# Mutations in a minibinder against a polysaccharide pyruvyl transferase domain-containing protein

The target was a polysaccharide pyruvyl transferase domain-containing protein from Rhodobacterales.

Target sequence: MSQTVFQHLRHTPNVGDLACSPGNYLDFGPSEFRDFSAPVPPCDLLVLGGGQVFNQCADAVVNHGAAARHKVIWGVGISETQQRGLMFDIIAPHCALIGCRDWGRAGCDYVPCASLLSPLFDAAPAPETEVVCFWHARKSGSVAAQNTYPSRDNHDISMAEAIAHMARGETVVSNSYHGTLWAMALGRKVLCVPFSDKFNGFREPPVMAVPEDWQNALGRAERRDILEEARAANHVFYEKVRNL

Starting binder sequence: MSDFNFDFDKDNEELQELMAIVFYIWTLLRIVDENVTDEEIKKELRSFLEFLLEQVREAKEEVVASQ

A model of the two together, with the target as the first chain:
């Protein structure tokens, strides 16, 4: 009997990390979810990710995943530096497939976060207000403190609640990766306030603003049509994984 | 068991650097086990790498405690 193990961050209040596994949205038969802290049991398939967790995935592939027949990375953030680095070269021969959520990474399939497979994006109501914010709980100090718009952050919230909040805004401002991504998937105008290079990998980048100027940049927010492409990419990658 | 199993700010650059170091130490431990045939040299290298791993684990705990 085939068994699939999904590993991703699970001991976290971060909704994006909790929602990112393809196992939430696609059928892999008998399967289980484990945090990176848990040992990998004997299994036919180990699926690692998503999230910004390349180091954790690399460690799992080479040092702790020997019990898995096939190892797959799915929807993981991999920077250009990481893709060109020694760690990537060490782990690539051990991966059956590498699905990266960033565009333009050699040696990877482009596979946006599997959370875009969620049906939650299919029934968004009309916006109720001009602007809402969705902040990264750990990265938003003075930016969030200066905010006067309705806001939530990415800790201790369900995916459904986060999407319902963001759907209220005609424009969504976020410095959360998944906040930015989900707002784009909802078809809202999006202004991203990045805090790291993980935001450099969007295939269709949102309008970006710096923390000191984001309120003045609200009028520049634009829509991006990403949902159908992301869903198609995930289904293409799913077919490759099923044929291992 | 994975040394990347702690609840932390994964976007913290210092923690990410420590995780990369942990990955390389484990990889070096495997290389030593597989390729070093002199048992005394193997023991010395393993002891040193295990000491480094302990130091990185302690540094990780300090950073986690401060976030």
């Amino acid at each position: 009997m085939s068994q699939t193990v999904f590993q991703h961050l699970r001991h976290t209040p971060n909704v994006g990390d909790l929602a990112c596994s393809p196992g939430n949205y696609l059928d892999f038969g008998p399967s289980e979810f484990r945090d990176f802290s848990a040992p990998v049991p004997p299994c036919d398939l180990l699926v690692l990710g998503g999230g910004q967790v390349f180091n954790q995935c690399a460690d799992a592939v080479v040092n702790h995943g020997a019990a898995a027949r096939h190892k797959v990375i799915w929807g993981v953030g991999i920077s250009e530096t990481q893709q060109r680095g020694l760690m990537f070269d060490i782990i690539a021969p051990h991966c059956a497939l590498i699905g990266c959520r960033d565009w333009g990474r050699a040696g990877c399939d482009y596979v946006p976060c599997a959370s875009l497979l969620s049906p939650l994006f299919d029934a968004a109501p009309a916006p109720e207000t001009e602007v809402v914010c969705f902040w990264h709980a750990r990265k938003s100090g003075s930016v969030a403190a200066q905010n006067t718009y309705p806001s939530r952050d990415n800790h201790d919230i369900s995916m459904a609640e986060a999407i319902a909040h963001m759907a209220r805004g005609e424009t969504v401002v976020s410095n959360s990766y998944h906040g930015t991504l989900w707002a784009m998937a909802l078809g809202r105008k999006v202004l991203c306030v990045p805090f790291s290079d993980k935001f450099n990998g969007f295939r269709e980048p949102p309008v970006m603003a710096v923390p000191e100027d984001w309120q003045n940049a609200l009028g520049r927010a634009e829509r991006r049509d990403i949902l159908e492409e992301a869903r198609a990419a995930n289904h293409v990658f799913y077919e490759k994984v099923r044929n291992l | 068991m994975s040394d990347f199993n702690f609840d932390f700010d994964k976007d913290n650059e210092e923690l990410q650097e420590l995780m990369a170091i942990v990955f390389y130490i484990w990889t070096l431990l495997r290389i030593v086990d597989e390729n070093v045939t002199d048992e005394e040299i193997k023991k010395e290298l393993r002891s040193f790498l295990e000491f480094l791993l302990e130091q990185v684990r302690e540094a990780k705990e300090e950073v986690v405690a401060s976030q």

All structures and effects reported here were computed, and none was measured by experiment.

## D9Y and D11N

The candidate carrying D9Y and D11N was predicted to bind far worse than the starting design, which remained the template. No reliable pose emerged. Both aspartates, in the binder's N-terminal loop, had formed salt bridges, D9 with the target's K139 and D11 with its K198. Losing negative charge beside these lysines was a plausible cause, although the mutations could not be judged separately.

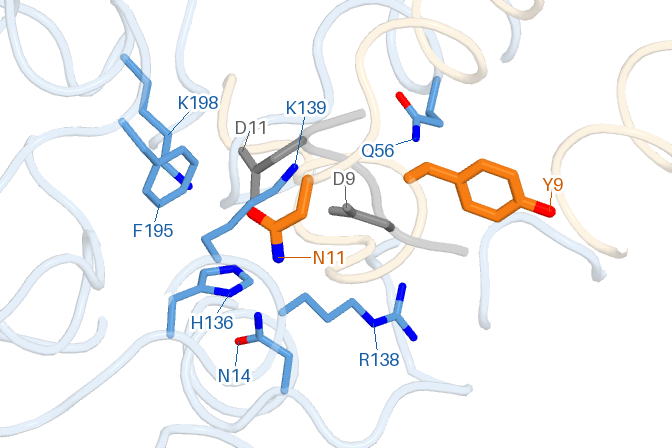
D9Y and D11N laid onto the earlier pose near the target's R138, K139 and K198, with old side chains gray, new ones orange and target residues blue. The close-ups each come from a single predicted structure, whose polar contacts are dashed; the text goes by what most predictions agree on, which may be fewer bonds.

## F6K

F6K gave a binder expected to hold the target about as tightly as the template, and it was not retained. The phenylalanine had made no lasting contact from its loop position, and the lysine only grazed the target's S37.

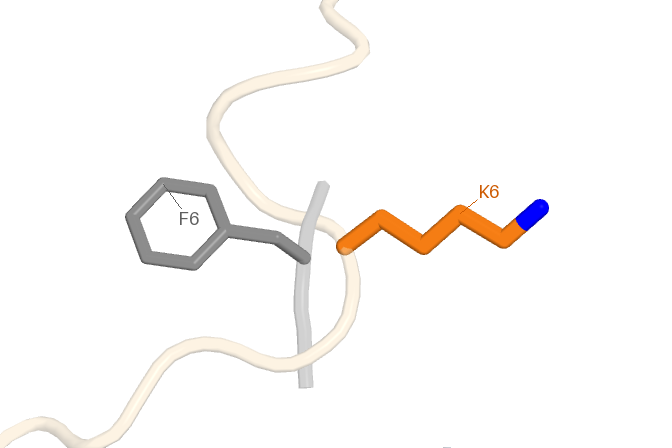
F6K, with no target residue close enough to be drawn.

## K10P

For K10P, predicted affinity was higher, and this candidate became the template. The loop lysine had formed a salt bridge with the target's D17 but also lay near the like-charged K198. Proline kept the contact with the target's L9 and added packing against Q52 and V53. Elsewhere, the binder's D7 gained a hydrogen bond to the target's H11, while D9 lost its bridge to K139. Relief of repulsion and a stiffer loop may have outweighed the lost salt bridges.

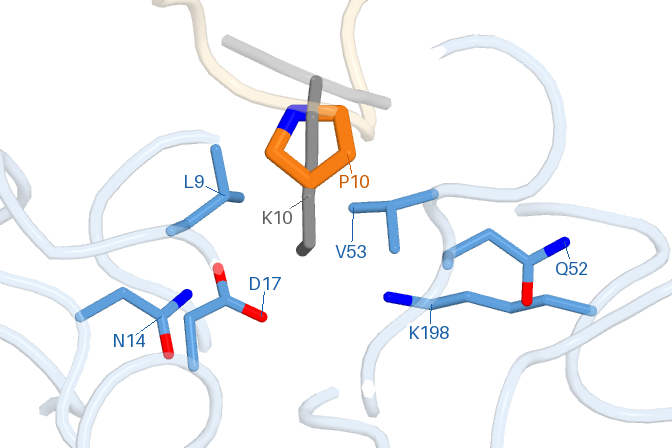
K10P with the target's L9, D17, Q52, V53 and K198.

## Q16D

Upon Q16D, the modelled complex formed far less readily, and the template was kept. In the binder's first helix, Q16 had hydrogen-bonded to the target's N55 and to the backbone of Q52. Aspartate preserved the bonds to N55 but lost the one to Q52, probably because it is shorter and lacks the amide donor that a backbone carbonyl needs.

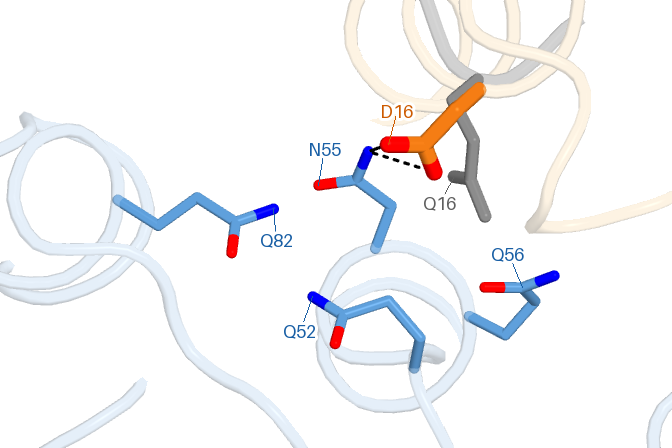
Q16D with the target's Q52, N55 and Q56.

## S2A and F4Y

With S2A and F4Y, predicted binding was essentially unchanged, and neither was carried forward. The binder's S2 had brushed the target's N63, whereas alanine made no steady contact; tyrosine at position 4 added only a glancing touch on the target's S37. This end of the chain appeared peripheral.

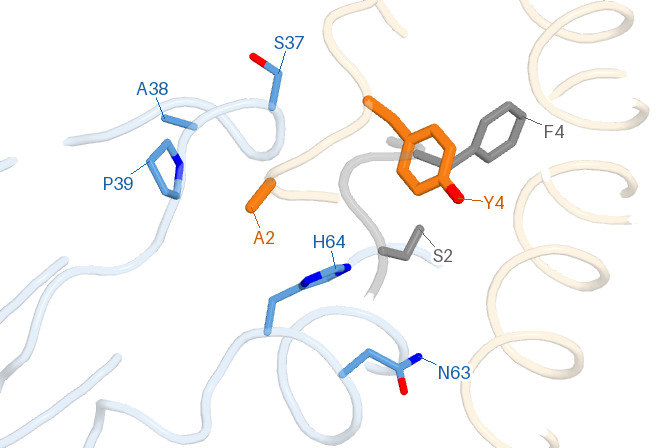
S2A and F4Y with the target's S37, N63 and H64.

## D7I

The D7I candidate was computed to be a looser binder than the template and was set aside. The loop aspartate had hydrogen-bonded to the target's H11, despite lying near the like-charged D35. Isoleucine lost that bond and scarcely reached D35, and the binder's P10 left the target's V53. The previous candidate had shed the same interactions without penalty, so the contacts did not fully explain the decline.

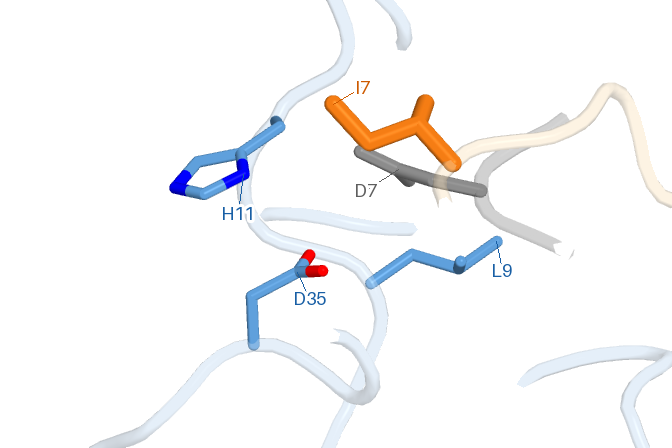
D7I with the target's L9, H11 and D35.

## F23D

F23D had a much lower predicted affinity than the template and was discarded. From the first helix, F23 had packed against a hydrophobic patch formed by the target's A58, V62, M87, I90 and I91. With aspartate, no credible pose was found, consistent with the cost of replacing an aromatic ring by a charge on a nonpolar surface.

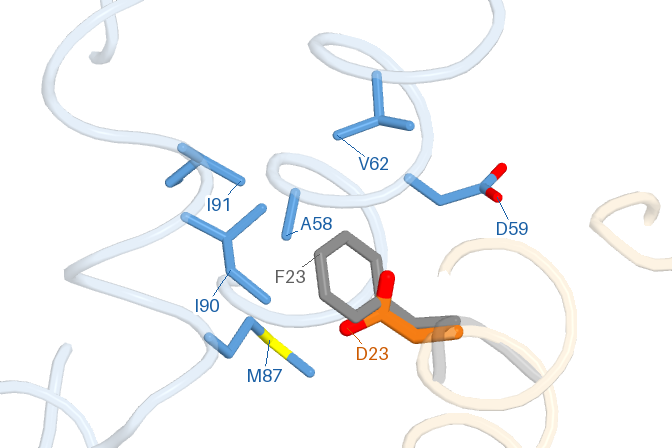
F23D laid onto the earlier pose, with the target's A58, V62, M87, I90 and I91.

## P10I

After P10I, the complex was expected to form much less readily, so proline stayed. The binder no longer adopted a dependable pose. Isoleucine could in principle pack against the target's L9 and V53, which suggested that proline offered shape or backbone restraint beyond simple hydrophobicity.

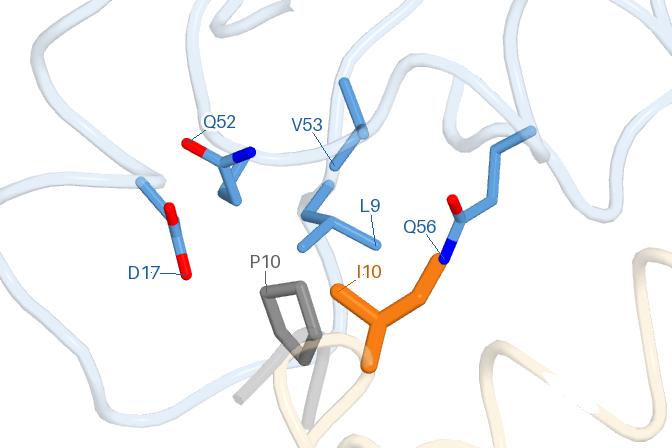
P10I laid onto the earlier pose, with the target's L9, Q52 and V53.

## P10K and D11K

Together, P10K and D11K severely impaired predicted binding, and the template stood. No pose could be assigned with confidence. Because P10K restored the original lysine, this candidate differed from the starting design, which did have a defined pose, only by D11K. The binder's D11 had hydrogen-bonded to the target's H136 and K139, packed against F195 and paired with K198. Reversing its charge presumably turned attraction into repulsion.

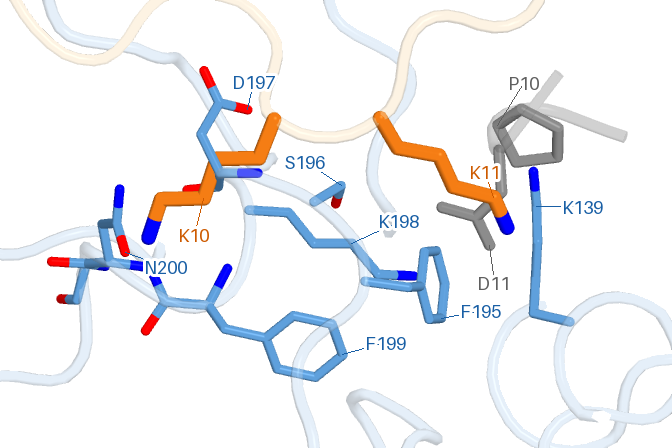
P10K and D11K laid onto the earlier pose, with the target's K139, F195 and K198.

## Q16E and Y24V

Combining Q16E with Y24V produced a far looser binder in the prediction, and both were dropped. Glutamate removed the amide donor of Q16. Valine, also in the first helix, removed a ring that had packed against the target's L86 and M87, along with the hydrogen bond to the M87 backbone. Either change could have accounted for the absence of a reliable pose.

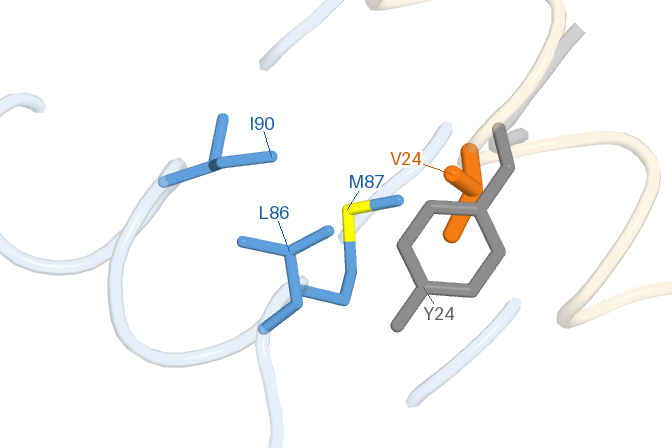
Y24V with the target's L86, M87 and I90.

## P10Y

The computed affinity of P10Y fell far below that of the template, which was kept. Like isoleucine, tyrosine yielded no trustworthy pose. A large ring was probably a poor substitute for the compact proline that had nestled against the target's L9, Q52 and V53.

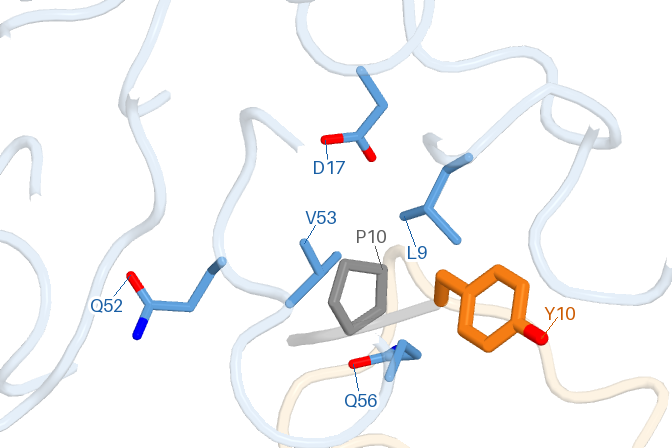
P10Y with the target's L9, Q52 and V53.

## F6K and D7G

With F6K and D7G, the complex was predicted to form more readily, and this candidate became the template. Neither new residue contacted the target steadily, but the binder's F8 now packed against the target's L9 and Q56, and D11 against H136. Glycine removed a negative charge near the target's D35 and, unlike the branched isoleucine, may have let the loop settle. F6K alone had been neutral in the starting design, which pointed toward D7G, though that mutation was never tested by itself.

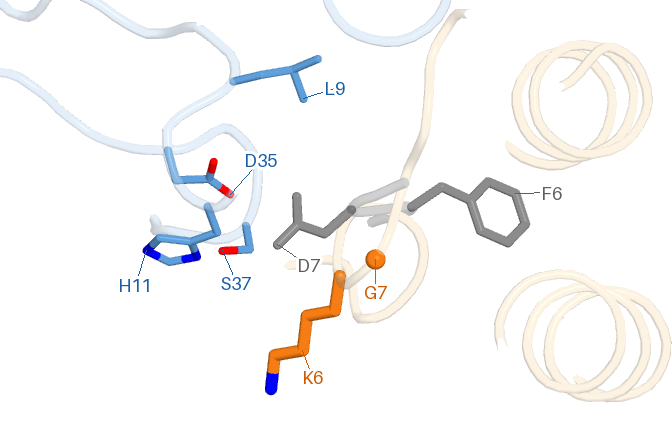
F6K and D7G with the target's L9, H11, D35 and S37.

## F23S

In terms of predicted binding, the F23S candidate was impaired, and it was not adopted. Serine hydrogen-bonded to the backbone of the target's N55 but gave up the ring's hydrophobic packing, and the binder's Q16 lost its own bonds to N55. A small neutral residue thus seemed less disruptive than aspartate, yet could not replace phenylalanine.

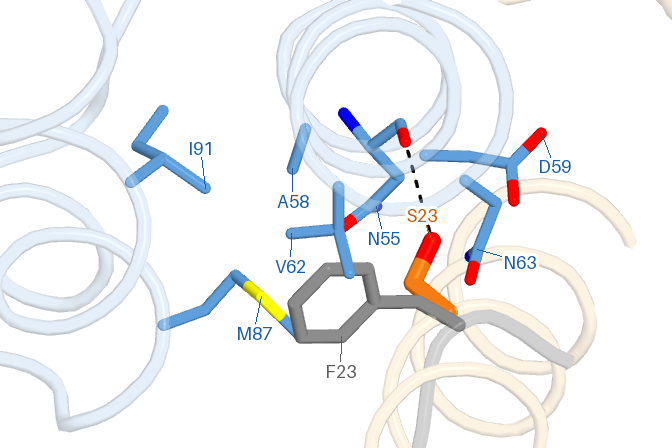
F23S with the target's N55, A58, V62, M87 and I91.

## K6R

K6R was modelled as binding about as tightly as the template, and lysine was retained. Neither side chain made a persistent contact with the target, in keeping with the earlier tolerance of this loop position.

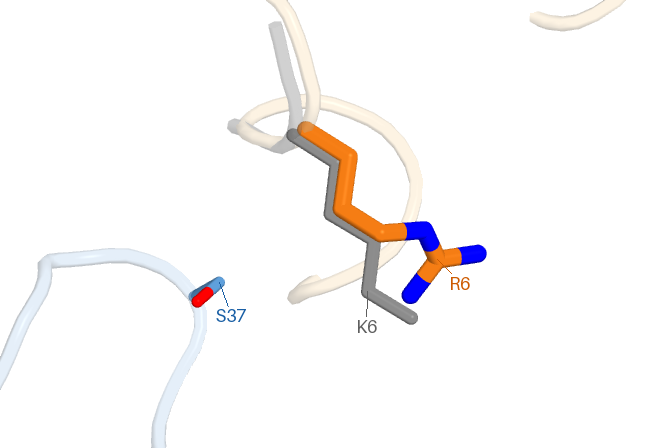
K6R with the target's S37.

## Q16S

For Q16S, the expected affinity was lower, leaving the template in place. Serine kept the backbone hydrogen bond with the target's N55 but lost the side-chain bonds to N55 and Q52, probably for lack of reach. The loss was milder than with aspartate, suggesting that negative charge carried an additional cost here.

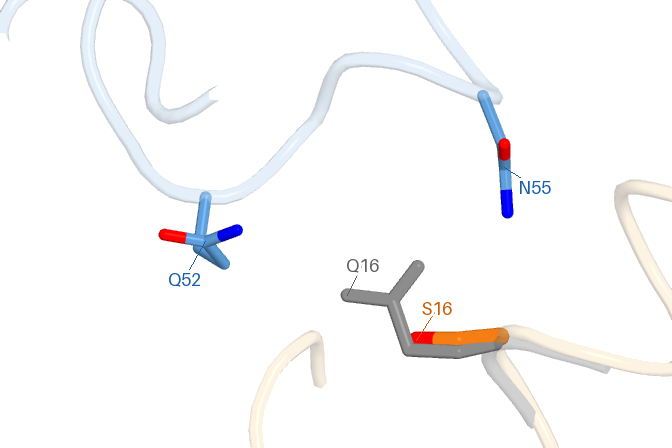
Q16S with the target's Q52 and N55.

## W26H

Upon W26H, the modelled complex formed more readily, and the mutation entered the template. Tryptophan in the first helix had rested against the target's N63 and H64. Histidine kept the N63 contact and added a hydrogen bond to D59, so the smaller ring apparently suited this polar edge of the hydrophobic patch. The binder's C-terminal Q67 also gained a hydrogen bond to the target's R138.

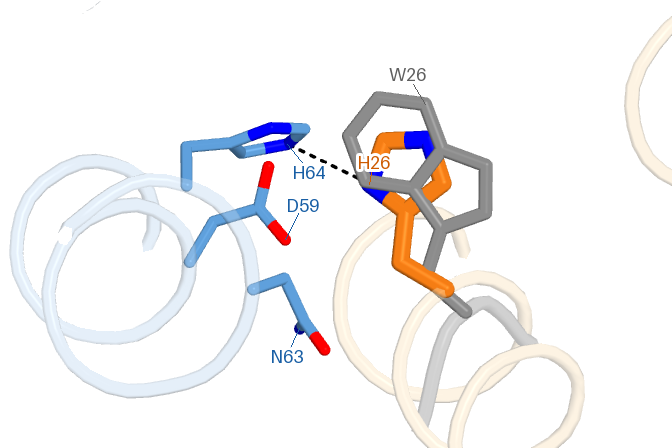
W26H with the target's D59, N63 and H64.

## D9Y

On its own, D9Y greatly weakened predicted binding and was rejected. In this template, the binder's D9 had formed a salt bridge with the target's R138. Tyrosine only skimmed the target's H11, the pose shifted, and the binder's N5 and F8 lost their contacts with the target's Q56. The aspartate therefore appeared to help anchor the surrounding loop.

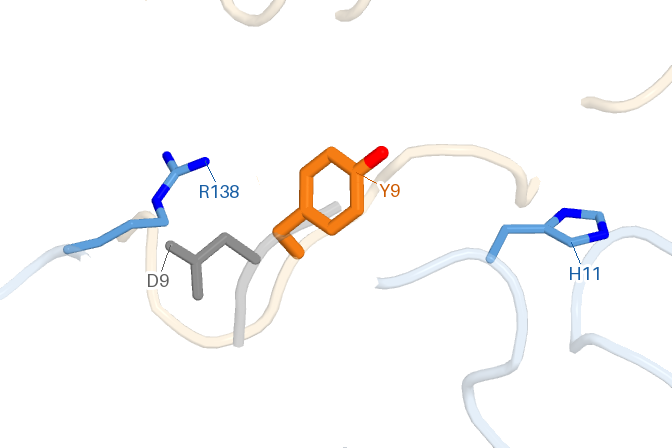
D9Y with the target's H11 and R138.

## The final design and the preferences of the target

The best design carried F6K, D7G, K10P and W26H. It was predicted to bind far better than the starting design, with a confidently modelled interface.

Final binder sequence: MSDFNKGFDPDNEELQELMAIVFYIHTLLRIVDENVTDEEIKKELRSFLEFLLEQVREAKEEVVASQ

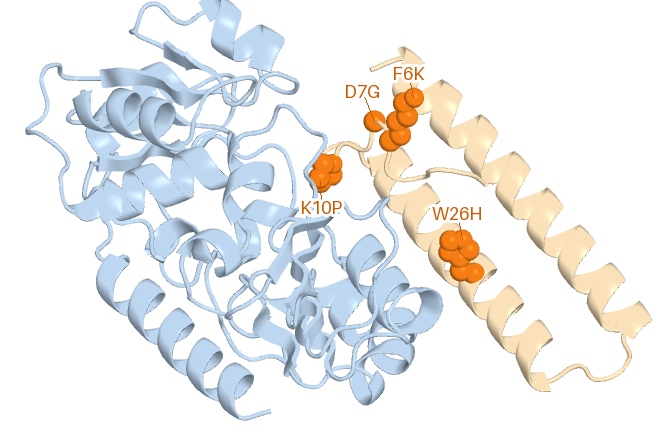
The final complex, with the target pale blue, the binder pale orange and side chains that differ from the start shown as orange spheres.

In the binder's N-terminal loop, the predictions favored aspartates at positions 9 and 11, facing the target's R138, K139 and K198, with proline between them against the target's L9 and Q52. Glycine at position 7, tested alongside F6K, accompanied packing of the binder's F8 against the target's Q56. Positions 2, 4 and 6 tolerated the substitutions tried.

In the first helix, they favored glutamine at position 16 for hydrogen bonding to the target's Q52 and N55, phenylalanine at 23 for the hydrophobic patch around V62, M87 and I90, and histidine at 26 beside D59. The binder's M19 and Y24 extended the modelled interface, although M19 was never varied and Y24 never alone.

The predictions argued against tyrosine at binder position 9, isoleucine at 7 or 10, tyrosine at 10, positive charge at 11, and short polar or acidic side chains at 16 and 23.